# Fitting a nanobody to an aromatic, acidic site

Aromatic side chains offer a binder broad surfaces to pack against, whereas acidic side chains are costly to take out of water unless they find a polar partner. The site considered here, on an SMI1/KNR4 family protein from Actinomycetes, mixed the two. The binder was a 119-residue nanobody. All structures and all gains, losses and neutral effects were computed, not measured.

Target sequence: MGYELHVTRAAEYYESEEHPIALDEWLAYAERSPTLTQGGWIWWDEDRHPFYVFTCGDGSVVSLTWFEGAIEIKGHFDGDAYREFGGLAEDFQASLQGDDGERYTPSGALPPSH

Starting nanobody: QVQLQESGGGLVQAGGSLRLSCAASGTISRIKIEGWYRQAPGKQREWVAGITSSGRTMYADFVKGRFTISRDNAKNTVFLQMNSLKPEDTAVYYCNRELYGSSSGRDPWGKGTQVTVSS

Structure prediction before any mutation:
């Protein structure tokens, strides 16, 4: 719907180009992942880029797309999804951020104070 | 308060063209991506094309080469030029924007504009 998650090395996800996850880092990770599958392609100008999906336990599909140095995560998020993406962020030495500036832990939880 | 108004839809024969417009009114927040989406009867809304604040364009695989997104910043208007239309392009087309730093991340959806492609 409207709420998205971001895996980013930047302090704020909208600054990800300044502290990027490289596209080839992402592709190598996603290709090796036992939980992600390629969902299709997206065209940037004349370049084609794959995007990946995570299927939640209830069958919901969450998309993961590299965008300007971050991983953009869209879809319905359940507890398994938040845990998956928290671990993904840790694997990239990055943070998992929500649209409103939330900072999730590697387990996918919000800390009580930050 | 920002309102989005889609226009330019209509009935067209397969192979034809239409140009959709999306005019915004009101104050514009920090825009990440402006985009077009479509929804056919009985199907989920799907993303079609987008344009970033820097002008980079993005397309779903099923429209690449046929549709072109553009923006006129002076008119605060985003366009979708649709060429080589097919019956499967029949849908209500919506424009929407992804924003930075908001809980919704998007403006409210508009009413859309109907595109009908006959064989």
């Amino acid at each position: 719907m409207g709420y998205e998650l971001h895996v980013t090395r930047a302090a704020e996800y909208y600054e990800s180009e300044e502290h990027p996850i490289a596209l080839d880092e992402w592709l190598a990770y996603a290709e090796r992942s036992p939980t992600l599958t390629q969902g299709g392609w997206i065209w940037w100008d004349e370049d084609r880029h794959p995007f990946y999906v995570f299927t939640c336990g209830d069958g919901s599909v969450v998309s993961l797309t590299w965008f300007e140095g971050a991983i953009e995560i869209k879809g319905h998020f359940d507890g398994d999804a938040y845990r998956e993406f928290g671990g993904l962020a840790e694997d990239f030495q990055a943070s998992l951020q929500g649209d409103d500036g939330e900072r999730y832990t590697p387990s996918g939880a919000l800390p009580p104070s930050h | 308060q920002v309102q989005l108004q889609e226009s330019g839809g209509g009935l067209v024969q397969a192979g034809g063209s239409l140009r959709l417009s999306c005019a915004a009114s009101g104050t514009i927040s920090r825009i990440k991506i402006e985009g077009w989406y479509r929804q056919a009867p009985g199907k989920q809304r799907e993303w079609v094309a987008g344009i970033t604040s820097s002008g980079r364009t993005m397309y779903a695989d099923f429209v690449k080469g046929r549709f072109t997104i553009s923006r006129d910043n002076a008119k605060n208007t985003v366009f979708l030029q649709m060429n080589s239309l097919k019956p499967e392009d029949t849908a209500v087309y919506y424009c929407n924007r992804e924003l930075y730093g908001s809980s919704s991340g998007r403006d409210p959806w508009g009413k859309g504009t109907q595109v009908t492609v006959s064989s």

Residues are numbered sequentially along each chain, not by an antibody convention. In the starting model, the binder's CDR1 and CDR2 loops gathered around target F67, CDR2 ran alongside target W43 to D45, and CDR3 reached target Y13, Y14 and D100. Each variant was built from and compared with the reference, meaning the best design so far. All replacements were in the binder.

## 1. R56I and S103W

When R56I and S103W were put into the binder, predicted affinity fell. In CDR2, R56 had packed against target W44 and formed a salt bridge with D45, which isoleucine cannot do. In CDR3, the backbone of S103 had hydrogen-bonded to target D100. The variant could not be placed confidently, and either the lost charge or the added bulk may have been responsible. The reference stayed.

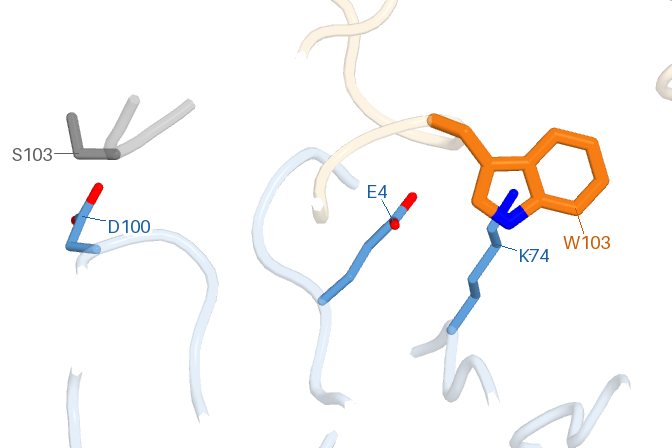
S103W near target E4, K74 and D100, laid onto the earlier design's pose, with the old side chain gray, the new one orange and target residues blue. These views use one predicted model apiece and draw its polar contacts as dashes; the discussion ignores those that don't recur across predictions.

## 2. R30S and S103F

As a result of R30S and S103F, predicted affinity was lost. R30 in CDR1 had only grazed target Y14, while the other replacement again put a ring beside acidic target D100. No reliable pose emerged, and the pair was dropped. Aromatics at 103 were now suspect, though neither had been tested alone.

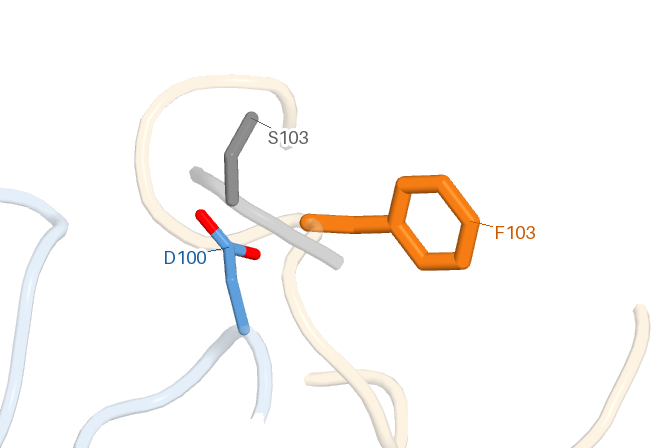
S103F beside target D100, laid onto the earlier design's pose.

## 3. T52R and S102L

Under T52R and S102L, modelled binding was worse. T52 in CDR2 had rested on target F67, and S102 in CDR3 had brushed target D99 and D100. Arginine may have been too long, or leucine too greasy for its acidic neighbours, but the uncertain pose could not settle this. Neither was kept.

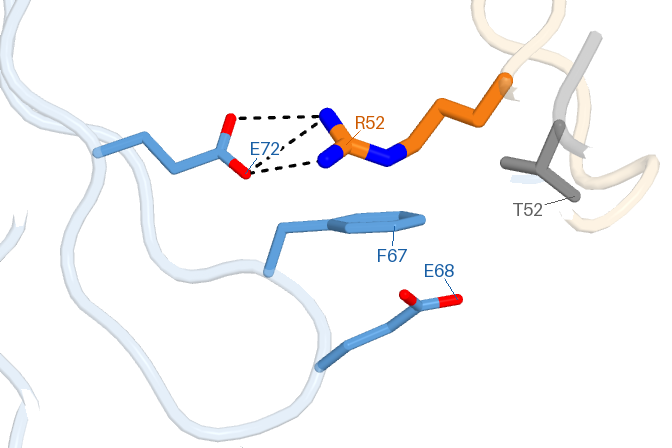
T52R with target F67, E68 and E72.

## 4. I33R and S102G

For the I33R and S102G variant, predicted binding improved. I33 in CDR1 had packed on target F67. Arginine preserved that packing and added a salt bridge to target E72, despite lying near the positive K74. Its hydrocarbon stem and charged tip plausibly suited a ring with an acid beside it. G102 made only glancing contacts with target Y13 and D99, and its share of the gain was unknown. Binder E98 now lay near the like-charged target E72. This variant became the reference.

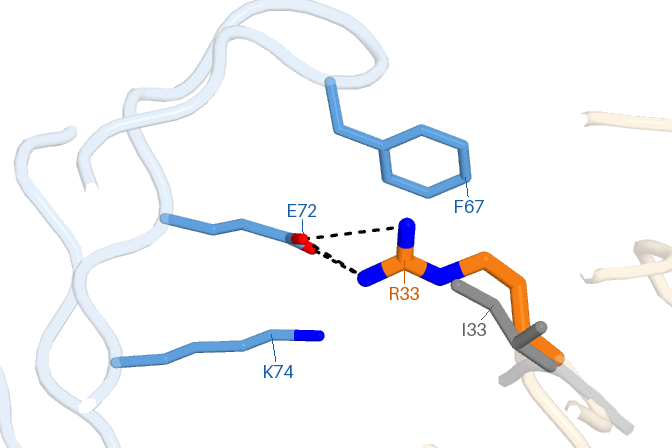
I33R with target F67, E72 and K74.

## 5. R33L and M58F

In this binder, R33L with M58F sharply reduced predicted binding. Leucine gave up the charge that had paired with target E72. In CDR2, phenylalanine put a rigid ring where flexible M58 had packed against target W44 and F67. Either could have left the model without a dependable pose, and both were discarded.

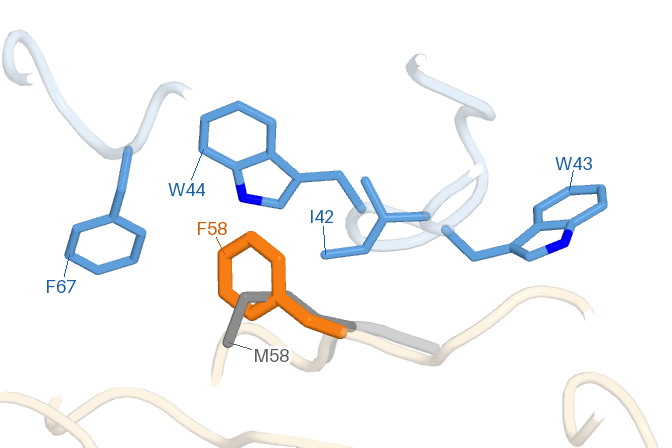
M58F with target I42, W43, W44 and F67.

## 6. G101W

Following G101W, the binder was predicted to bind about as strongly as before. This CDR3 glycine had lightly touched target Y13, Y14 and D99, whereas tryptophan packed on Y14. There was evidently room for a ring, but the new contact brought no clear benefit, so glycine stayed.

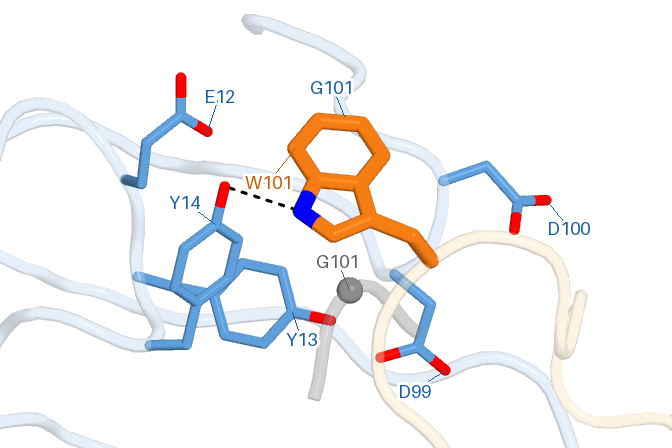
G101W with target E12, Y13, Y14, D99, D100 and G101.

## 7. M58W

With M58W in the binder, predicted affinity fell steeply. Methionine had lain against target W44 and F67, and the tryptophan variant had no trustworthy pose. Because this replacement stood alone, it suggested that the space beside those rings could not take a large aromatic, however well matched the chemistry looked. Methionine was retained.

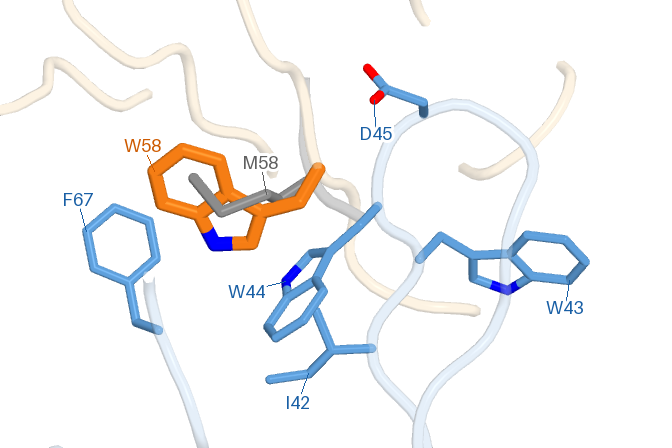
M58W with target I42, W43, W44, D45 and F67.

## 8. T52Y and G101N

T52Y and G101N resulted in a large loss of predicted affinity. T52 had packed on target F67, G101 had skimmed target Y13, Y14 and D99, and the variant could not be positioned with confidence. Since 101 had tolerated tryptophan, crowding at 52 seemed the likelier cause, although asparagine was not cleared. The reference was unchanged.

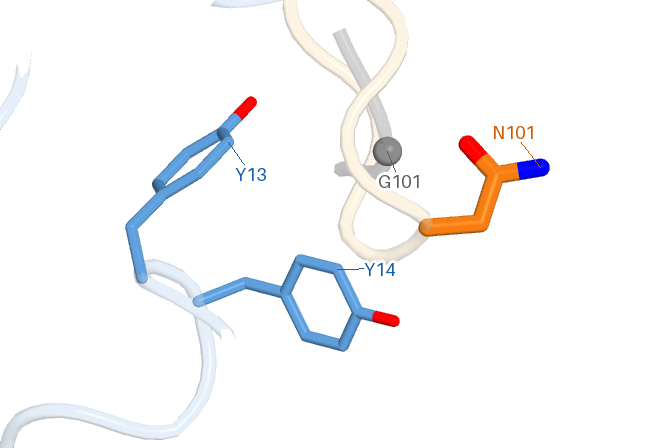
G101N with target Y13 and Y14.

## 9. K32S and S104V

Under K32S and S104V, computed binding was much worse. K32 in CDR1 had packed on target F67 and paired with E72, and serine had neither the reach nor the charge to substitute. S104 in CDR3 had scarcely met target D100. Losing the lysine was a plausible explanation, but the pose was unresolved and the effects inseparable. Both were set aside.

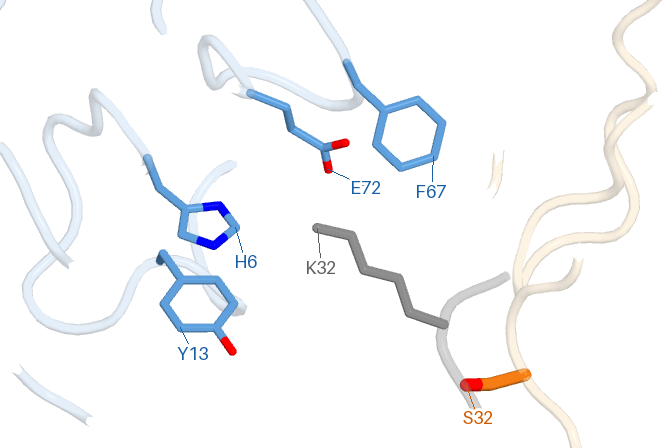
K32S with target H6, Y13, F67 and E72.

## 10. M58R and S104Y

For the M58R and S104Y variant, predicted binding deteriorated greatly. Arginine introduced length and charge beside target W44 and F67, while tyrosine enlarged a residue on the fringe of target D100. No convincing pose was found. This fitted crowding at 58, though tyrosine may have contributed, and neither was carried forward.

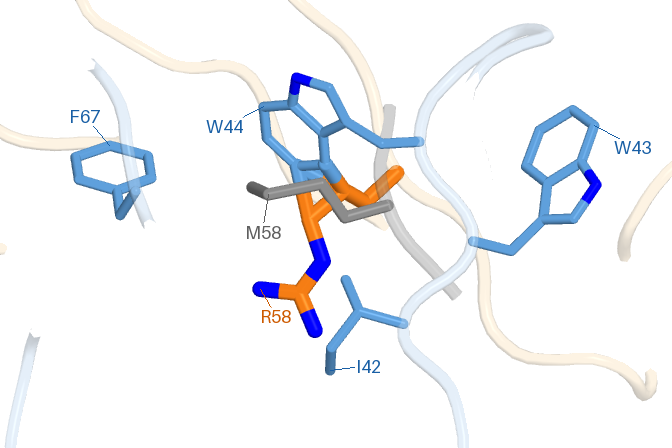
M58R with target I42, W43, W44 and F67.

## 11. M58G

In this binder, M58G boosted predicted binding. Glycine gave up methionine's packing and made only faint contact with target W43 and W44. However, binder W47 in the framework and T52 now packed on W44, and binder R56 gained a salt bridge to target E68. Binder E98 lost its bridge to target K74.

Removing the side chain apparently let its neighbours settle against the target, which would also explain why bulkier residues at 58 had fared badly. A residue can make contacts and still be in the way. This variant became the reference.

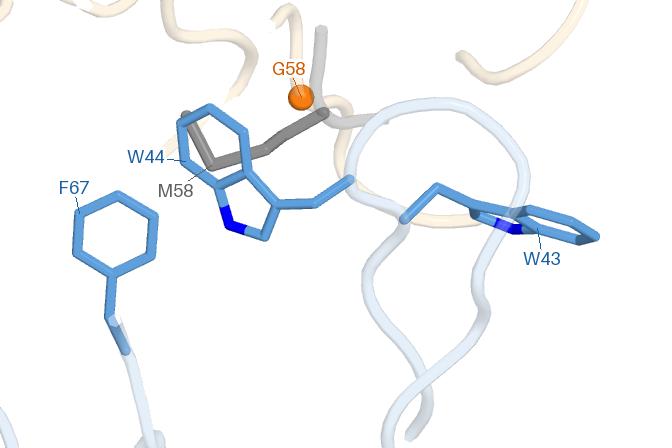
M58G with target W43, W44 and F67.

## 12. R33F

Following R33F, the binder was predicted to bind more weakly. Arginine had engaged both target F67 and E72, whereas phenylalanine held no stable contact. This single replacement supported the inference from the isoleucine and leucine designs that hydrophobicity alone served position 33 less well than reach combined with positive charge. Arginine stayed.

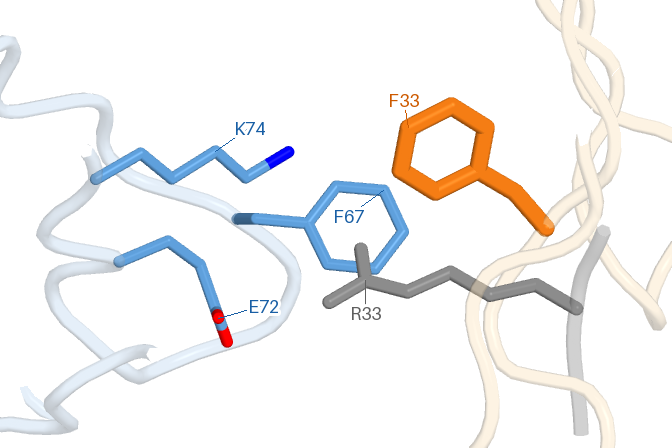
R33F with target F67, E72 and K74.

## 13. K32R and E98K

When K32R and E98K were introduced, predicted affinity rose greatly. By this stage K32 had no persistent target contact, and E98 in CDR3 sat near the like-charged target E72. R32 packed on target Y13. K98 packed on target E4, formed salt bridges with E4 and D99, and hydrogen-bonded to the backbone of G2. Binder R56 also gained packing on target F67.

Reversing the charge at 98 plausibly turned repulsion into attraction, although its contribution was not separated from that of R32. Both entered the new reference.

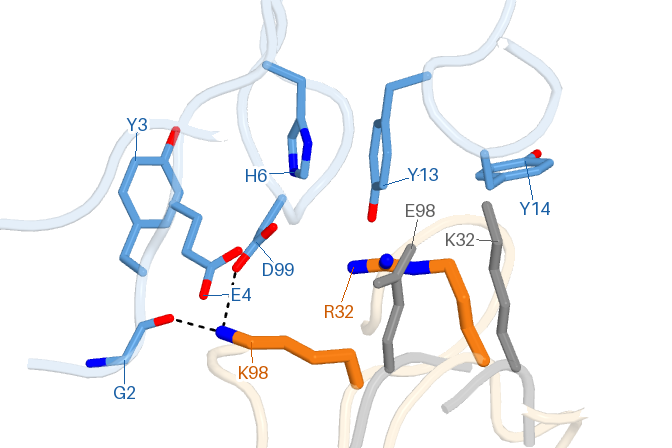
K32R and E98K with target G2, Y3, E4, H6, Y13, Y14 and D99.

## 14. G102H and S103H

As a result of G102H and S103H, predicted affinity was neither clearly gained nor lost. Both CDR3 positions had been marginal to the interface. H102 hydrogen-bonded to target E12 and packed on target Y13, Y14, D100 and G101, while H103 made a backbone hydrogen bond with target D99.

Elsewhere, binder R32 traded target Y13 for a salt bridge with E72, binder R56 left target F67, and binder K98 lost its bond to target G2. Gains and losses may have cancelled, and the reference stood.

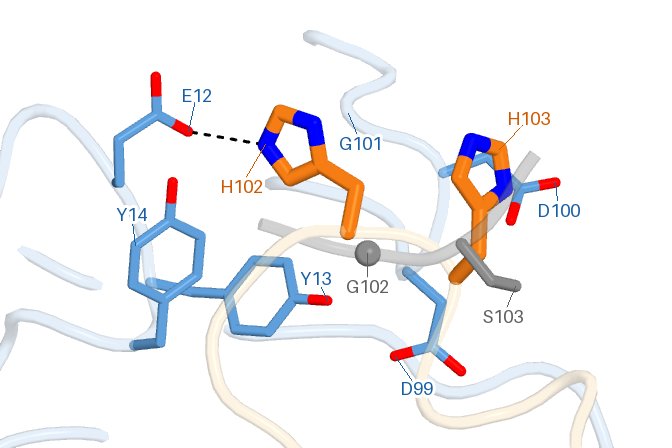
G102H and S103H with target E12, Y13, Y14, D99, D100 and G101.

## 15. T57R

Under T57R, modelled binding was essentially unaffected. Both residues hydrogen-bonded to target D45 through their backbone, which probably explained why this CDR2 position tolerated the exchange. Arginine formed no salt bridge, and new packing of binder W47 on target K74 brought no evident advantage. Threonine remained.

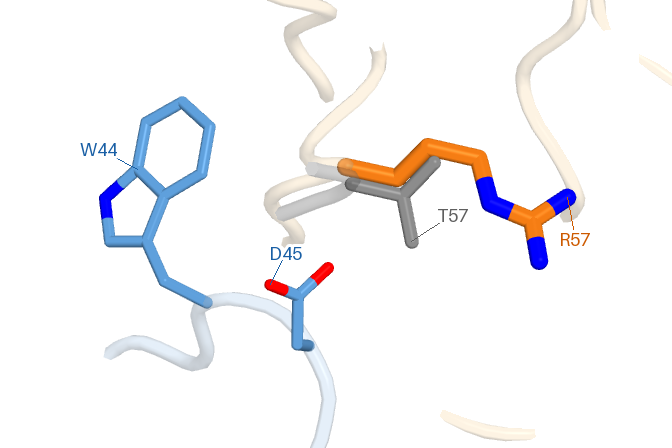
T57R with target W44 and D45.

## 16. R56K

For the R56K variant, predicted binding persisted almost unchanged. Arginine had packed on target D45, F67 and E68 and formed salt bridges with both acids. Lysine kept the packing on D45 and the bridge to E68, suggesting that a long, positive side chain was sufficient. The reference kept arginine.

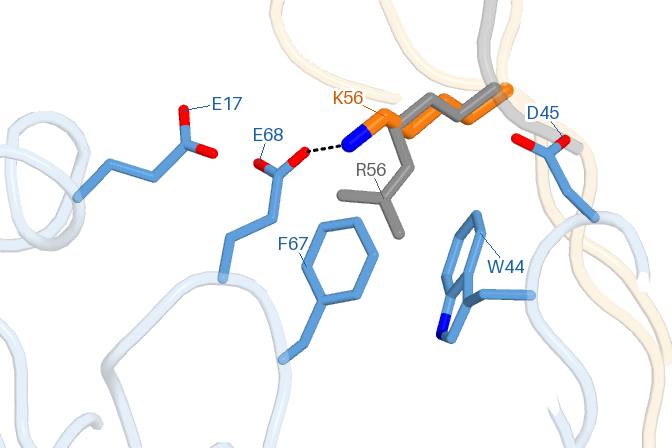
R56K with target E17, W44, D45, F67 and E68.

## 17. Y59H and Y100W

In this binder, Y59H with Y100W strongly reduced predicted binding. Locally, little seemed amiss. H59 in CDR2 kept tyrosine's backbone hydrogen bond with target W43 and added packing there, while W100 in CDR3 still packed on target Y14. Binder G105 even gained a backbone hydrogen bond to target D100.

However, binder R32, R56 and K64 lost their packing on target Y13, F67 and W43, respectively. The interface may have shifted, but the contacts did not fully explain so large a decline or identify the replacement responsible. Neither was adopted.

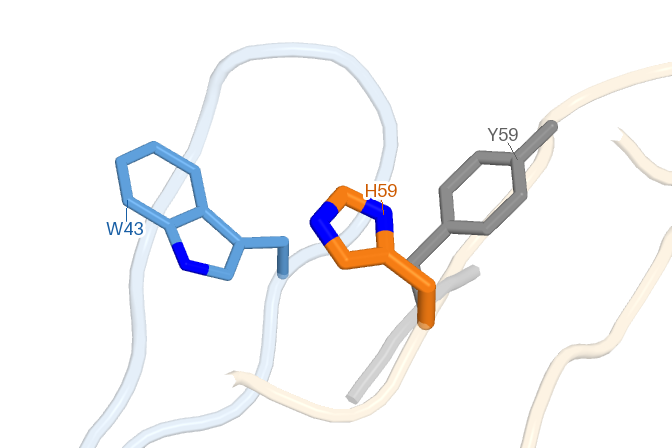
Y59H beside target W43.

## 18. Y100F

Following Y100F, the binder was expected to bind about as strongly as before. Phenylalanine packed on target Y14 as tyrosine had, implying that the hydroxyl was dispensable. Binder Q44 in the framework also came to rest on target S60, without clear benefit. Tyrosine was kept.

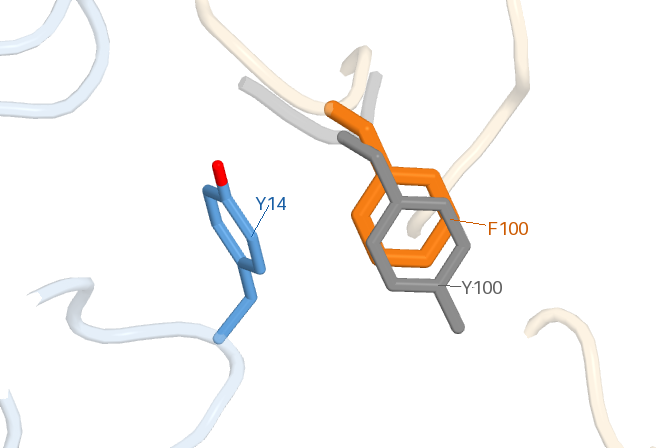
Y100F beside target Y14.

## What the predictions favored

The best design was variant 13, which carried K32R, I33R, M58G, E98K and S102G. It had a confidently modelled interface and was predicted to bind far better than the starting nanobody.

Final sequence: QVQLQESGGGLVQAGGSLRLSCAASGTISRIRREGWYRQAPGKQREWVAGITSSGRTGYADFVKGRFTISRDNAKNTVFLQMNSLKPEDTAVYYCNRKLYGGSSGRDPWGKGTQVTVSS

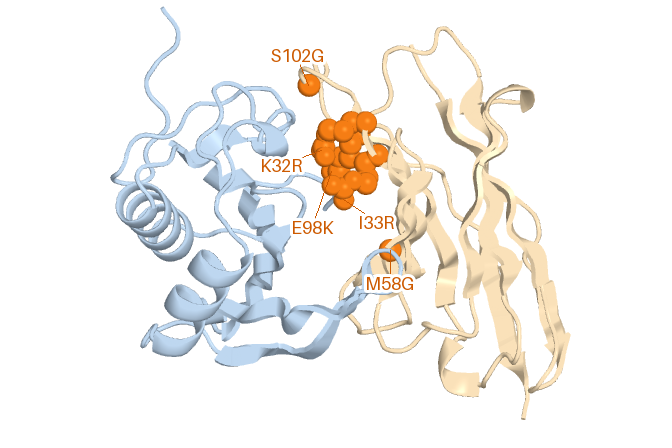
The whole final complex, with the target pale blue, the binder pale orange and side chains that differ from the start shown as orange spheres.

The predictions favored long, positive side chains where they could reach the target's acids: arginine at 33 for E72, arginine or lysine at 56 for E68, and lysine at 98 for E4 and D99, the last accompanied by arginine at 32 against target Y13. Around target W44 and F67 they favored room, with glycine at 58 letting binder W47 and the small T52 pack closely. At 100, either tyrosine or phenylalanine served against target Y14.

Binder positions 57 and 59 held target D45 and W43 through backbone hydrogen bonds. Further support came from binder D61 and K64 around target W43, R106 at target Y3 and D100, and W109 at target G2, none of which was varied.

The predictions argued against bulk at 58 and purely hydrophobic residues at 33. Less certainly, because these were tested only in pairs, they disfavored large residues at 52, serine at 32, isoleucine at 56, tryptophan or phenylalanine at 103, valine or tyrosine at 104, and Y59H combined with Y100W. Extra contacts from 101 to 103 gave no clear return, so the models favored matching charge and relieving crowding over simply adding surface.